Changes to a minibinder against a Paracoccaceae DUF3291 protein

The binder covered a largely helical face of the target, a DUF3291 domain-containing protein from Paracoccaceae. This surface was rich in phenylalanines and other nonpolar residues, extended onto neighbouring strands, and included several arginines. All structures here, and every gain, loss or lack of effect, were computed rather than measured.

Target sequence: MFIAVIGGLRVRSALRAPEFFFLTMGSLVQARRAEGVLHASVFPATEGFFSLSVWDSPASMKRYAQSGAHKRAMIRSGRVAVVFPFHHFPCTAIPTQQAALQMWREREALKKTP

Starting binder, 79 residues: MKKFNSKKDKKLLKGFDIMLKDLGLDKVLSEEEKAKLLKKVIKFMRENPEIKEDVKAQFNDYSEEEKEILKLLFEEVKK

In the starting model, binder Phe16, Met19 and Leu23 gathered around target Phe21, while binder Leu25 reached target Phe49. Val41, Phe44, Met45, Ile51 and Val55, from the binder's second and third helices, surrounded target Phe22. Acidic binder residues paired with target Arg32, Arg33 and Arg76. Each variant was built from the working design, meaning the best one up to that point, and compared with it.

Proline in place of Asp22, in the binder's first helix, outperformed the starting design in silico. The aspartate had formed a salt bridge with target Arg32, whereas the proline rested against target Met25. A nonpolar contact may have been worth more here than an exposed charge pair, though proline's rigid backbone could also have contributed. This variant became the working design.

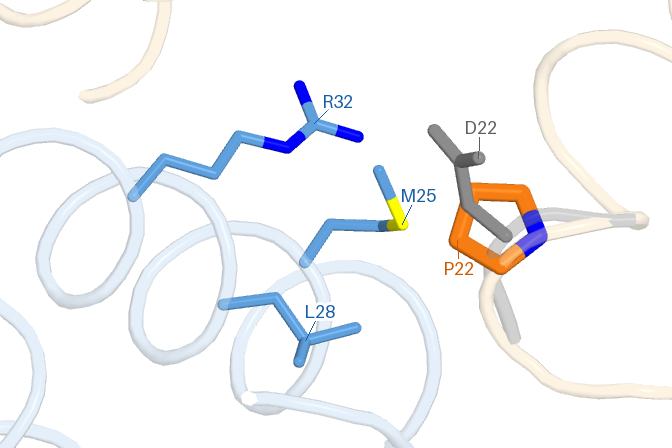
Proline (orange) in place of binder Asp22 (gray), with target Met25, Leu28 and Arg32 in blue. Here and below, any dashes link polar atoms that lie close in one sampled model; some don't hold up in repeat predictions, and the text doesn't count them.

Phenylalanine in place of Met19, in the same helix, was expected to reduce affinity and was dropped. The ring kept the methionine's contact with target Phe21 and reached target Met25, which gained binder Tyr62 as a partner but lost binder Leu23. The extra bulk may have disturbed packing that already fitted.

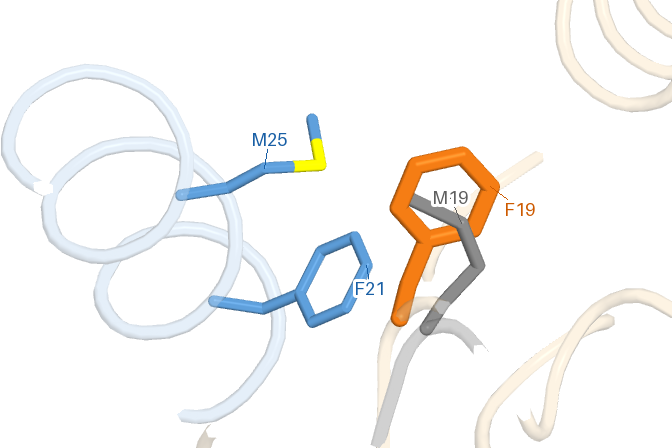
Phenylalanine in place of binder Met19, with target Phe21 and Met25.

With glutamate in place of Lys40, in the second helix, predicted affinity stayed about the same. Both side chains only grazed target Ala14 and Pro18, neither of which is charged, so the reversal probably had little to act on. Lys40 stayed.

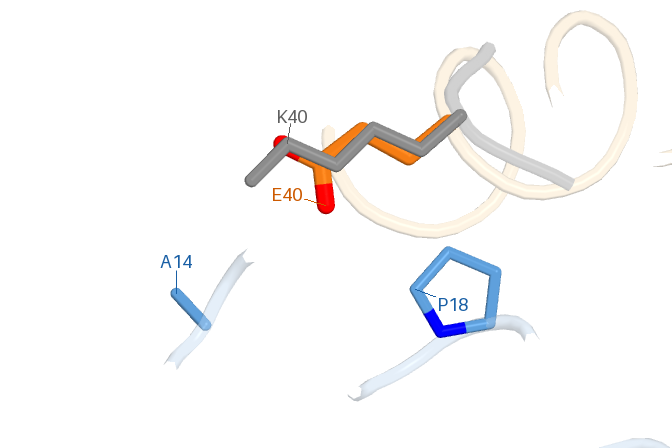
Glutamate in place of binder Lys40, with target Ala14 and Pro18.

A variant with threonine in place of Ile51, in the third helix, underperformed in silico and was set aside. The isoleucine had lain against target Phe22. Threonine, smaller and more polar, made no lasting contact, and the binder sat differently on the target, which suggested that Ile51 helped fix its orientation.

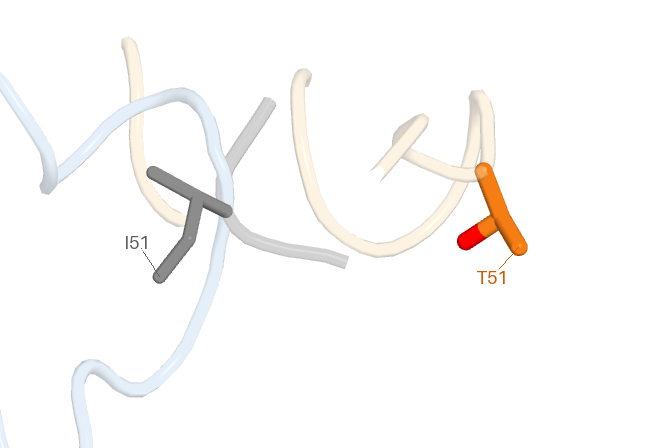
Threonine in place of binder Ile51, with the earlier binder superimposed on the new pose.

Leucines in place of Met19, Val41 and Met45 were together expected to enhance affinity, and all three entered the working design. In the second helix, Leu41 kept the valine's contacts with target Pro18 and Phe22 and also met target Phe21, while Leu45 stayed against Phe22. In the first helix, Leu19 only brushed target Phe21 and Met25, and binder Phe16 eased away from Phe21. The longer side chain at position 41 may have filled the space by the target's rings better, but no change was tested alone.

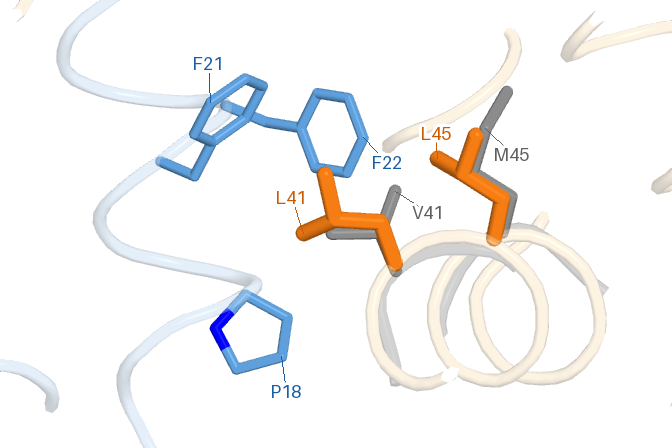
Leucines in place of binder Val41 and Met45, with target Pro18, Phe21 and Phe22.

Histidine in place of Leu25, in the loop after the first helix, underperformed in silico and was not kept. The leucine had sat against target Phe49, which the more polar histidine scarcely reached, and binder Pro22 lost its contact with target Met25. A new salt bridge from binder Asp54 to target Arg72 and a backbone hydrogen bond from binder Asn60 to target Arg33 apparently did not make up for the lost packing.

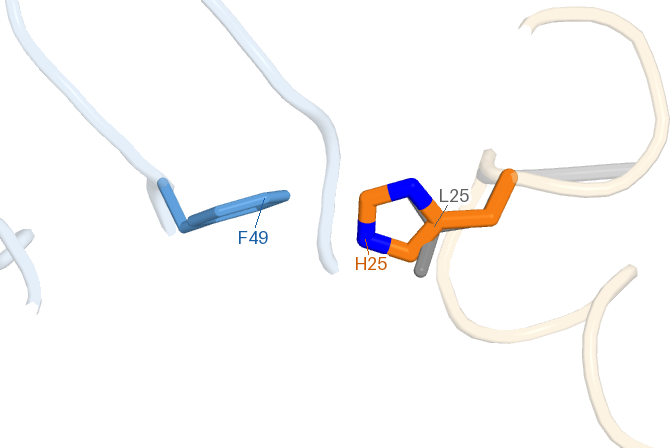
Histidine in place of binder Leu25, with target Phe49.

Alanine in place of Leu20, histidine in place of Leu23 and glutamine in place of Leu25 were together expected to reduce affinity greatly. The variant could not be placed reliably on the target and was discarded. Leu20 had only skimmed target Phe21, but Leu23 had nestled among target Phe21, Thr24, Met25 and Val42, and Leu25 had covered Phe49. Removing so much nonpolar surface probably cost the binder an anchor, although each change's share was unknown.

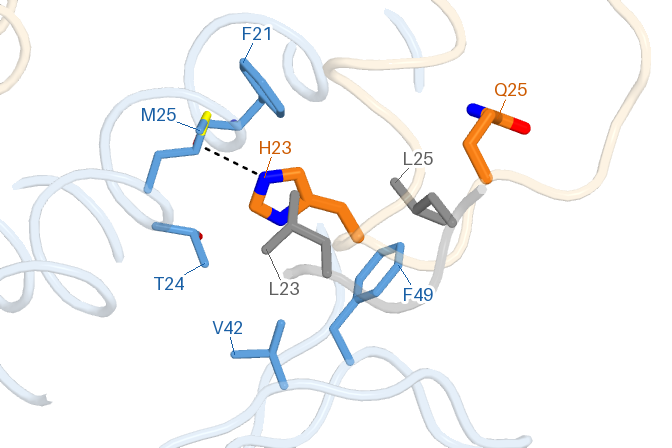
Histidine in place of binder Leu23 and glutamine in place of Leu25, with target Phe21, Thr24, Met25, Val42 and Phe49.

Aspartate in place of Pro22, valine in place of Leu41 and methionine in place of Leu45, all returns to starting residues, underperformed in silico. The contacts did not explain this. All three positions kept their partners, Asp22 regained its salt bridge with target Arg32, and binder Phe16 and Leu19 closed onto target Phe21. Since only Leu19 distinguished this variant from the start, that change alone seemed not to account for the earlier gains. The working design stood.

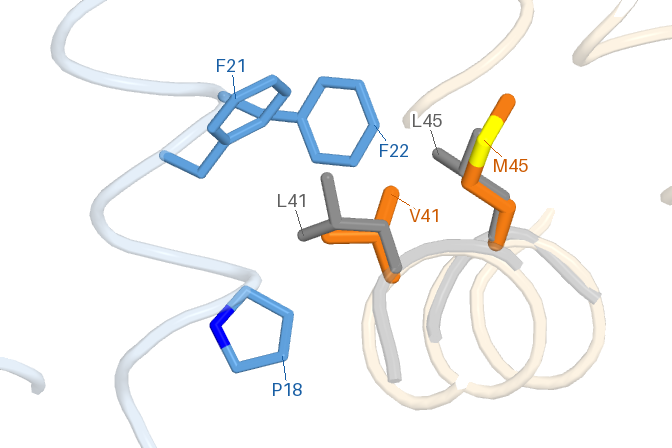
Valine in place of binder Leu41 and methionine in place of Leu45, with target Pro18, Phe21 and Phe22.

A variant combining arginine in place of Lys40, phenylalanine in place of Leu45 and asparagine in place of Asp61 underperformed by a wide margin in silico and was rejected. Arg40 remained peripheral, Phe45 still met target Phe22, and Asn61, in the third helix, stayed against target Val29 and Arg33, adding a hydrogen bond to the latter. Binder Gln58, however, lost its hydrogen bond to the backbone of target Gly26. Crowding by the larger ring or the loss of negative charge near Arg33 could have been responsible.

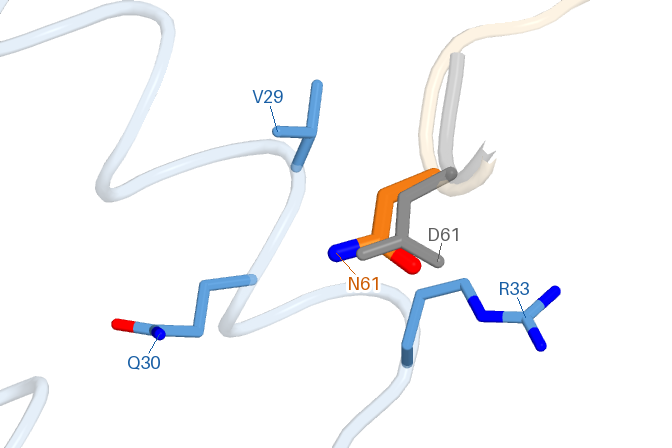
Asparagine in place of binder Asp61, with target Val29, Gln30 and Arg33.

Threonine in place of Ser63, in the loop before the fourth helix, made no appreciable difference in silico. Either residue lay just within reach of target Arg32, so the added methyl group seemed to have little to do. The serine was retained.

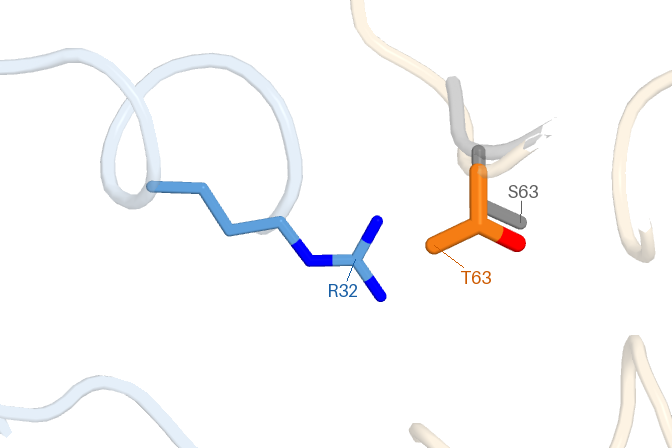
Threonine in place of binder Ser63, with target Arg32.

Glycine in place of Leu25 was expected to reduce affinity sharply and was not adopted. The side chain that had covered target Phe49 was gone, and no dependable binding arrangement emerged. Together with the histidine result, this pointed to a need for a nonpolar side chain here, though glycine may also have loosened the loop.

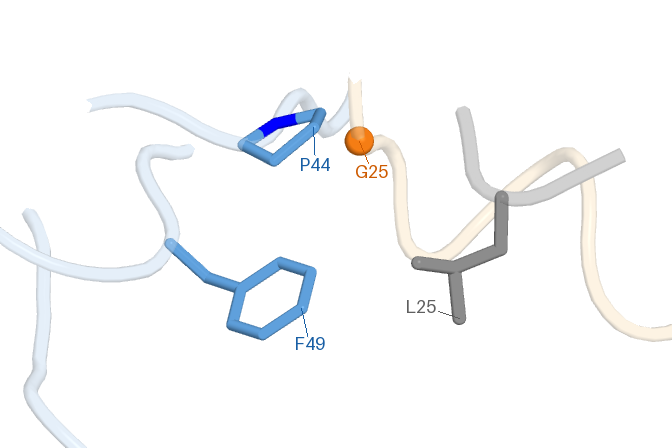
Glycine in place of binder Leu25, with the variant superimposed on the earlier design's pose beside target Pro44 and Phe49.

With threonine in place of Asp54, in the third helix, the binder performed about as well as the working design in silico. The aspartate's salt bridge with target Arg76 disappeared and threonine found no regular partner, so that charge pair apparently contributed little. Asp54 remained.

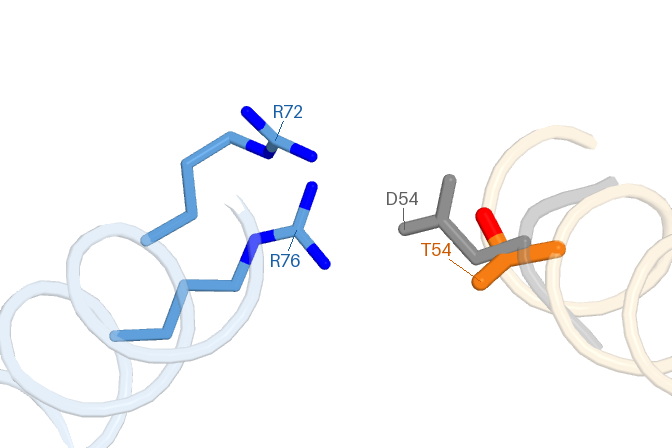
Threonine in place of binder Asp54, with target Arg72 and Arg76.

Isoleucine in place of Leu23, with valine in place of Leu25, left expected affinity essentially unchanged. Ile23 held on to target Phe21, Thr24 and Val42, though not Met25, and Val25 still lay against target Phe49. These positions seemed to need aliphatic character more than leucine's exact shape. The working design kept both leucines.

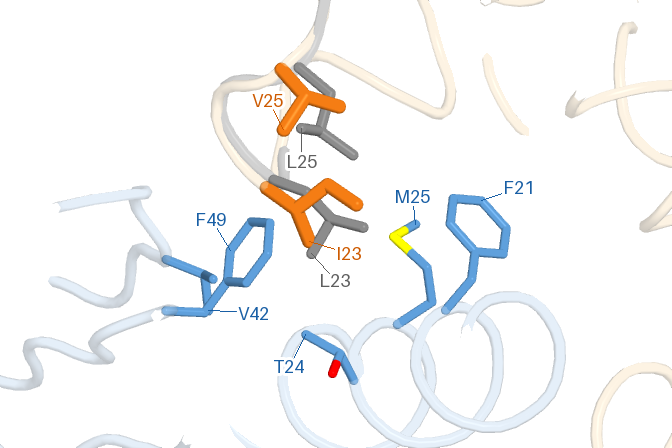
Isoleucine in place of binder Leu23 and valine in place of Leu25, with target Phe21, Thr24, Met25, Val42 and Phe49.

Glutamates in place of Lys11 and Asp54 outperformed the working design in silico, and both were carried forward. Where Asp54 had paired only with target Arg76, the longer Glu54 lay along target Arg72 and formed salt bridges with both arginines. Position 11, in the first helix, had no persistent target contact before or after. The added reach at 54 was a plausible explanation, but the more negative overall charge brought by Glu11 might also have suited this arginine-rich surface.

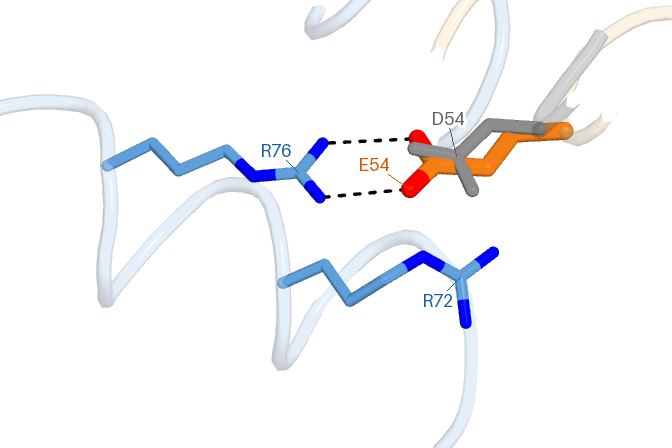
Glutamate in place of binder Asp54, with target Arg72 and Arg76.

Glycine in place of Lys40, isoleucine in place of Val55 and threonine in place of Ser63 together came out about level in silico and were not taken up. Ile55 met target Phe22 as the valine had, and positions 40 and 63 stayed at the fringe. Binder Phe16 settled against target Phe21 and binder Asp61 gained a backbone hydrogen bond to target Arg32, with no evident net benefit.

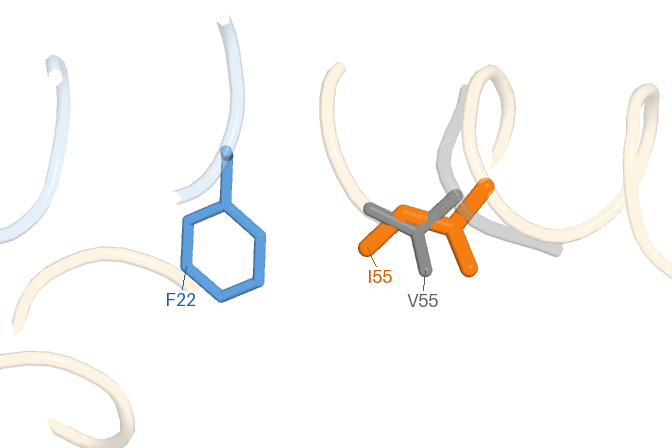
Isoleucine in place of binder Val55, with target Phe22.

Leucine in place of Gly24, glutamate in place of Asp61 and glutamine in place of Ser63 were expected to reduce affinity substantially, and none was kept. The contacts offered little explanation. Glu61 preserved the contact with target Val29 and the salt bridge with Arg33, Gln63 still grazed target Arg32, and binder Leu73 newly reached target Phe22. Leu24 lost only the glycine's faint contact with target Val42 and Pro44. Glycine permits backbone angles that leucine disfavors, so strain in the loop between binder Leu23 and Leu25 was one possibility.

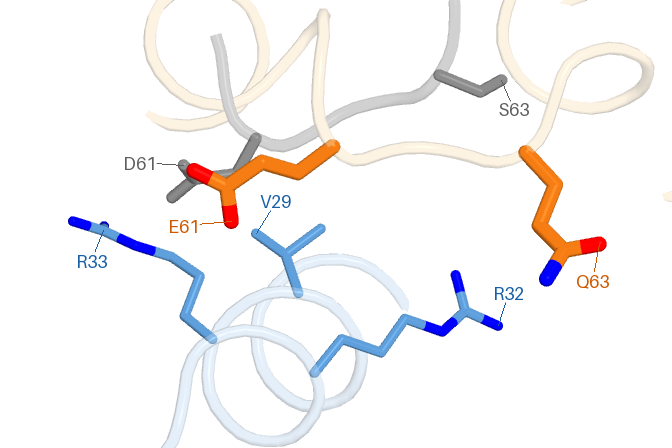
Glutamate in place of binder Asp61 and glutamine in place of Ser63, with target Val29, Arg32 and Arg33.

A variant with glutamine in place of Phe16, glutamate in place of Leu41 and tryptophan in place of Phe44 underperformed heavily in silico and was dropped. Gln16 gave up a light contact with target Phe21, while Trp44 kept the contacts with target Pro18, Glu19 and Phe22. Glu41 lost target Pro18 but remained against Phe21 and Phe22, where burying a charge was probably costly. Binder Val55 also parted from target Phe22 and binder Glu54 lost its salt bridge with target Arg72, although binder Leu25 gained target Pro44. The effects of the three changes could not be separated.

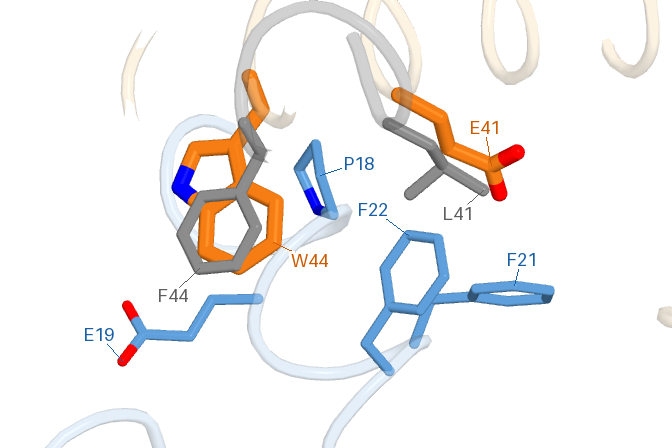
Tryptophan in place of binder Phe44 and glutamate in place of Leu41, with target Pro18, Glu19, Phe21 and Phe22.

The best design overall carried Glu11, Leu19, Pro22, Leu41, Leu45 and Glu54. It far outperformed the starting binder in silico, and its interface was predicted with confidence.

Final sequence: MKKFNSKKDKELLKGFDILLKPLGLDKVLSEEEKAKLLKKLIKFLRENPEIKEEVKAQFNDYSEEEKEILKLLFEEVKK

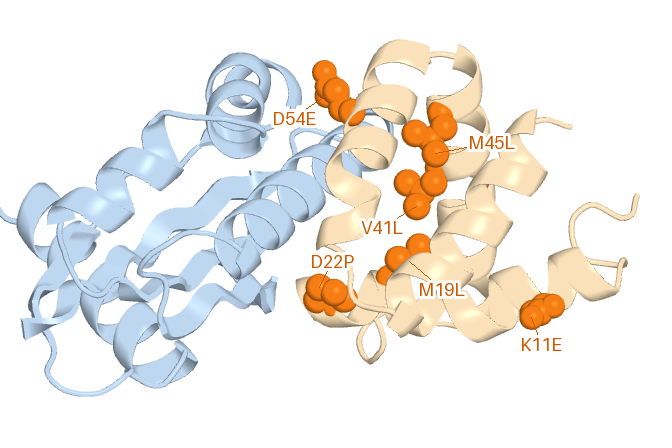
The final complex, with the target in pale blue, the binder in pale orange and the side chains that differ from the start as orange spheres.

The predictions favored a binder that covered the target's phenylalanines with nonpolar side chains. Binder positions 23 and 25 suited branched aliphatic residues against target Phe21, Val42 and Phe49, with Pro22 beside target Met25. Binder Leu41, Phe44, Leu45, Ile51 and a valine or isoleucine at 55 enclosed target Phe22. Around this core, the favored design kept a hydrogen bond from Gln58 to target Gly26 and set Glu54, Asp61 and Glu66 against the target's arginines, though an individual salt bridge could be dispensable. Binder positions 40 and 63 tolerated some changes without gain. The predictions argued against small or polar residues at 25 and 51 and against phenylalanine at 19. Less certainly, because these came only in combinations, they also argued against a charge at 41, larger aromatic residues at 44 or 45, and the replacement of Gly24 or Asp61.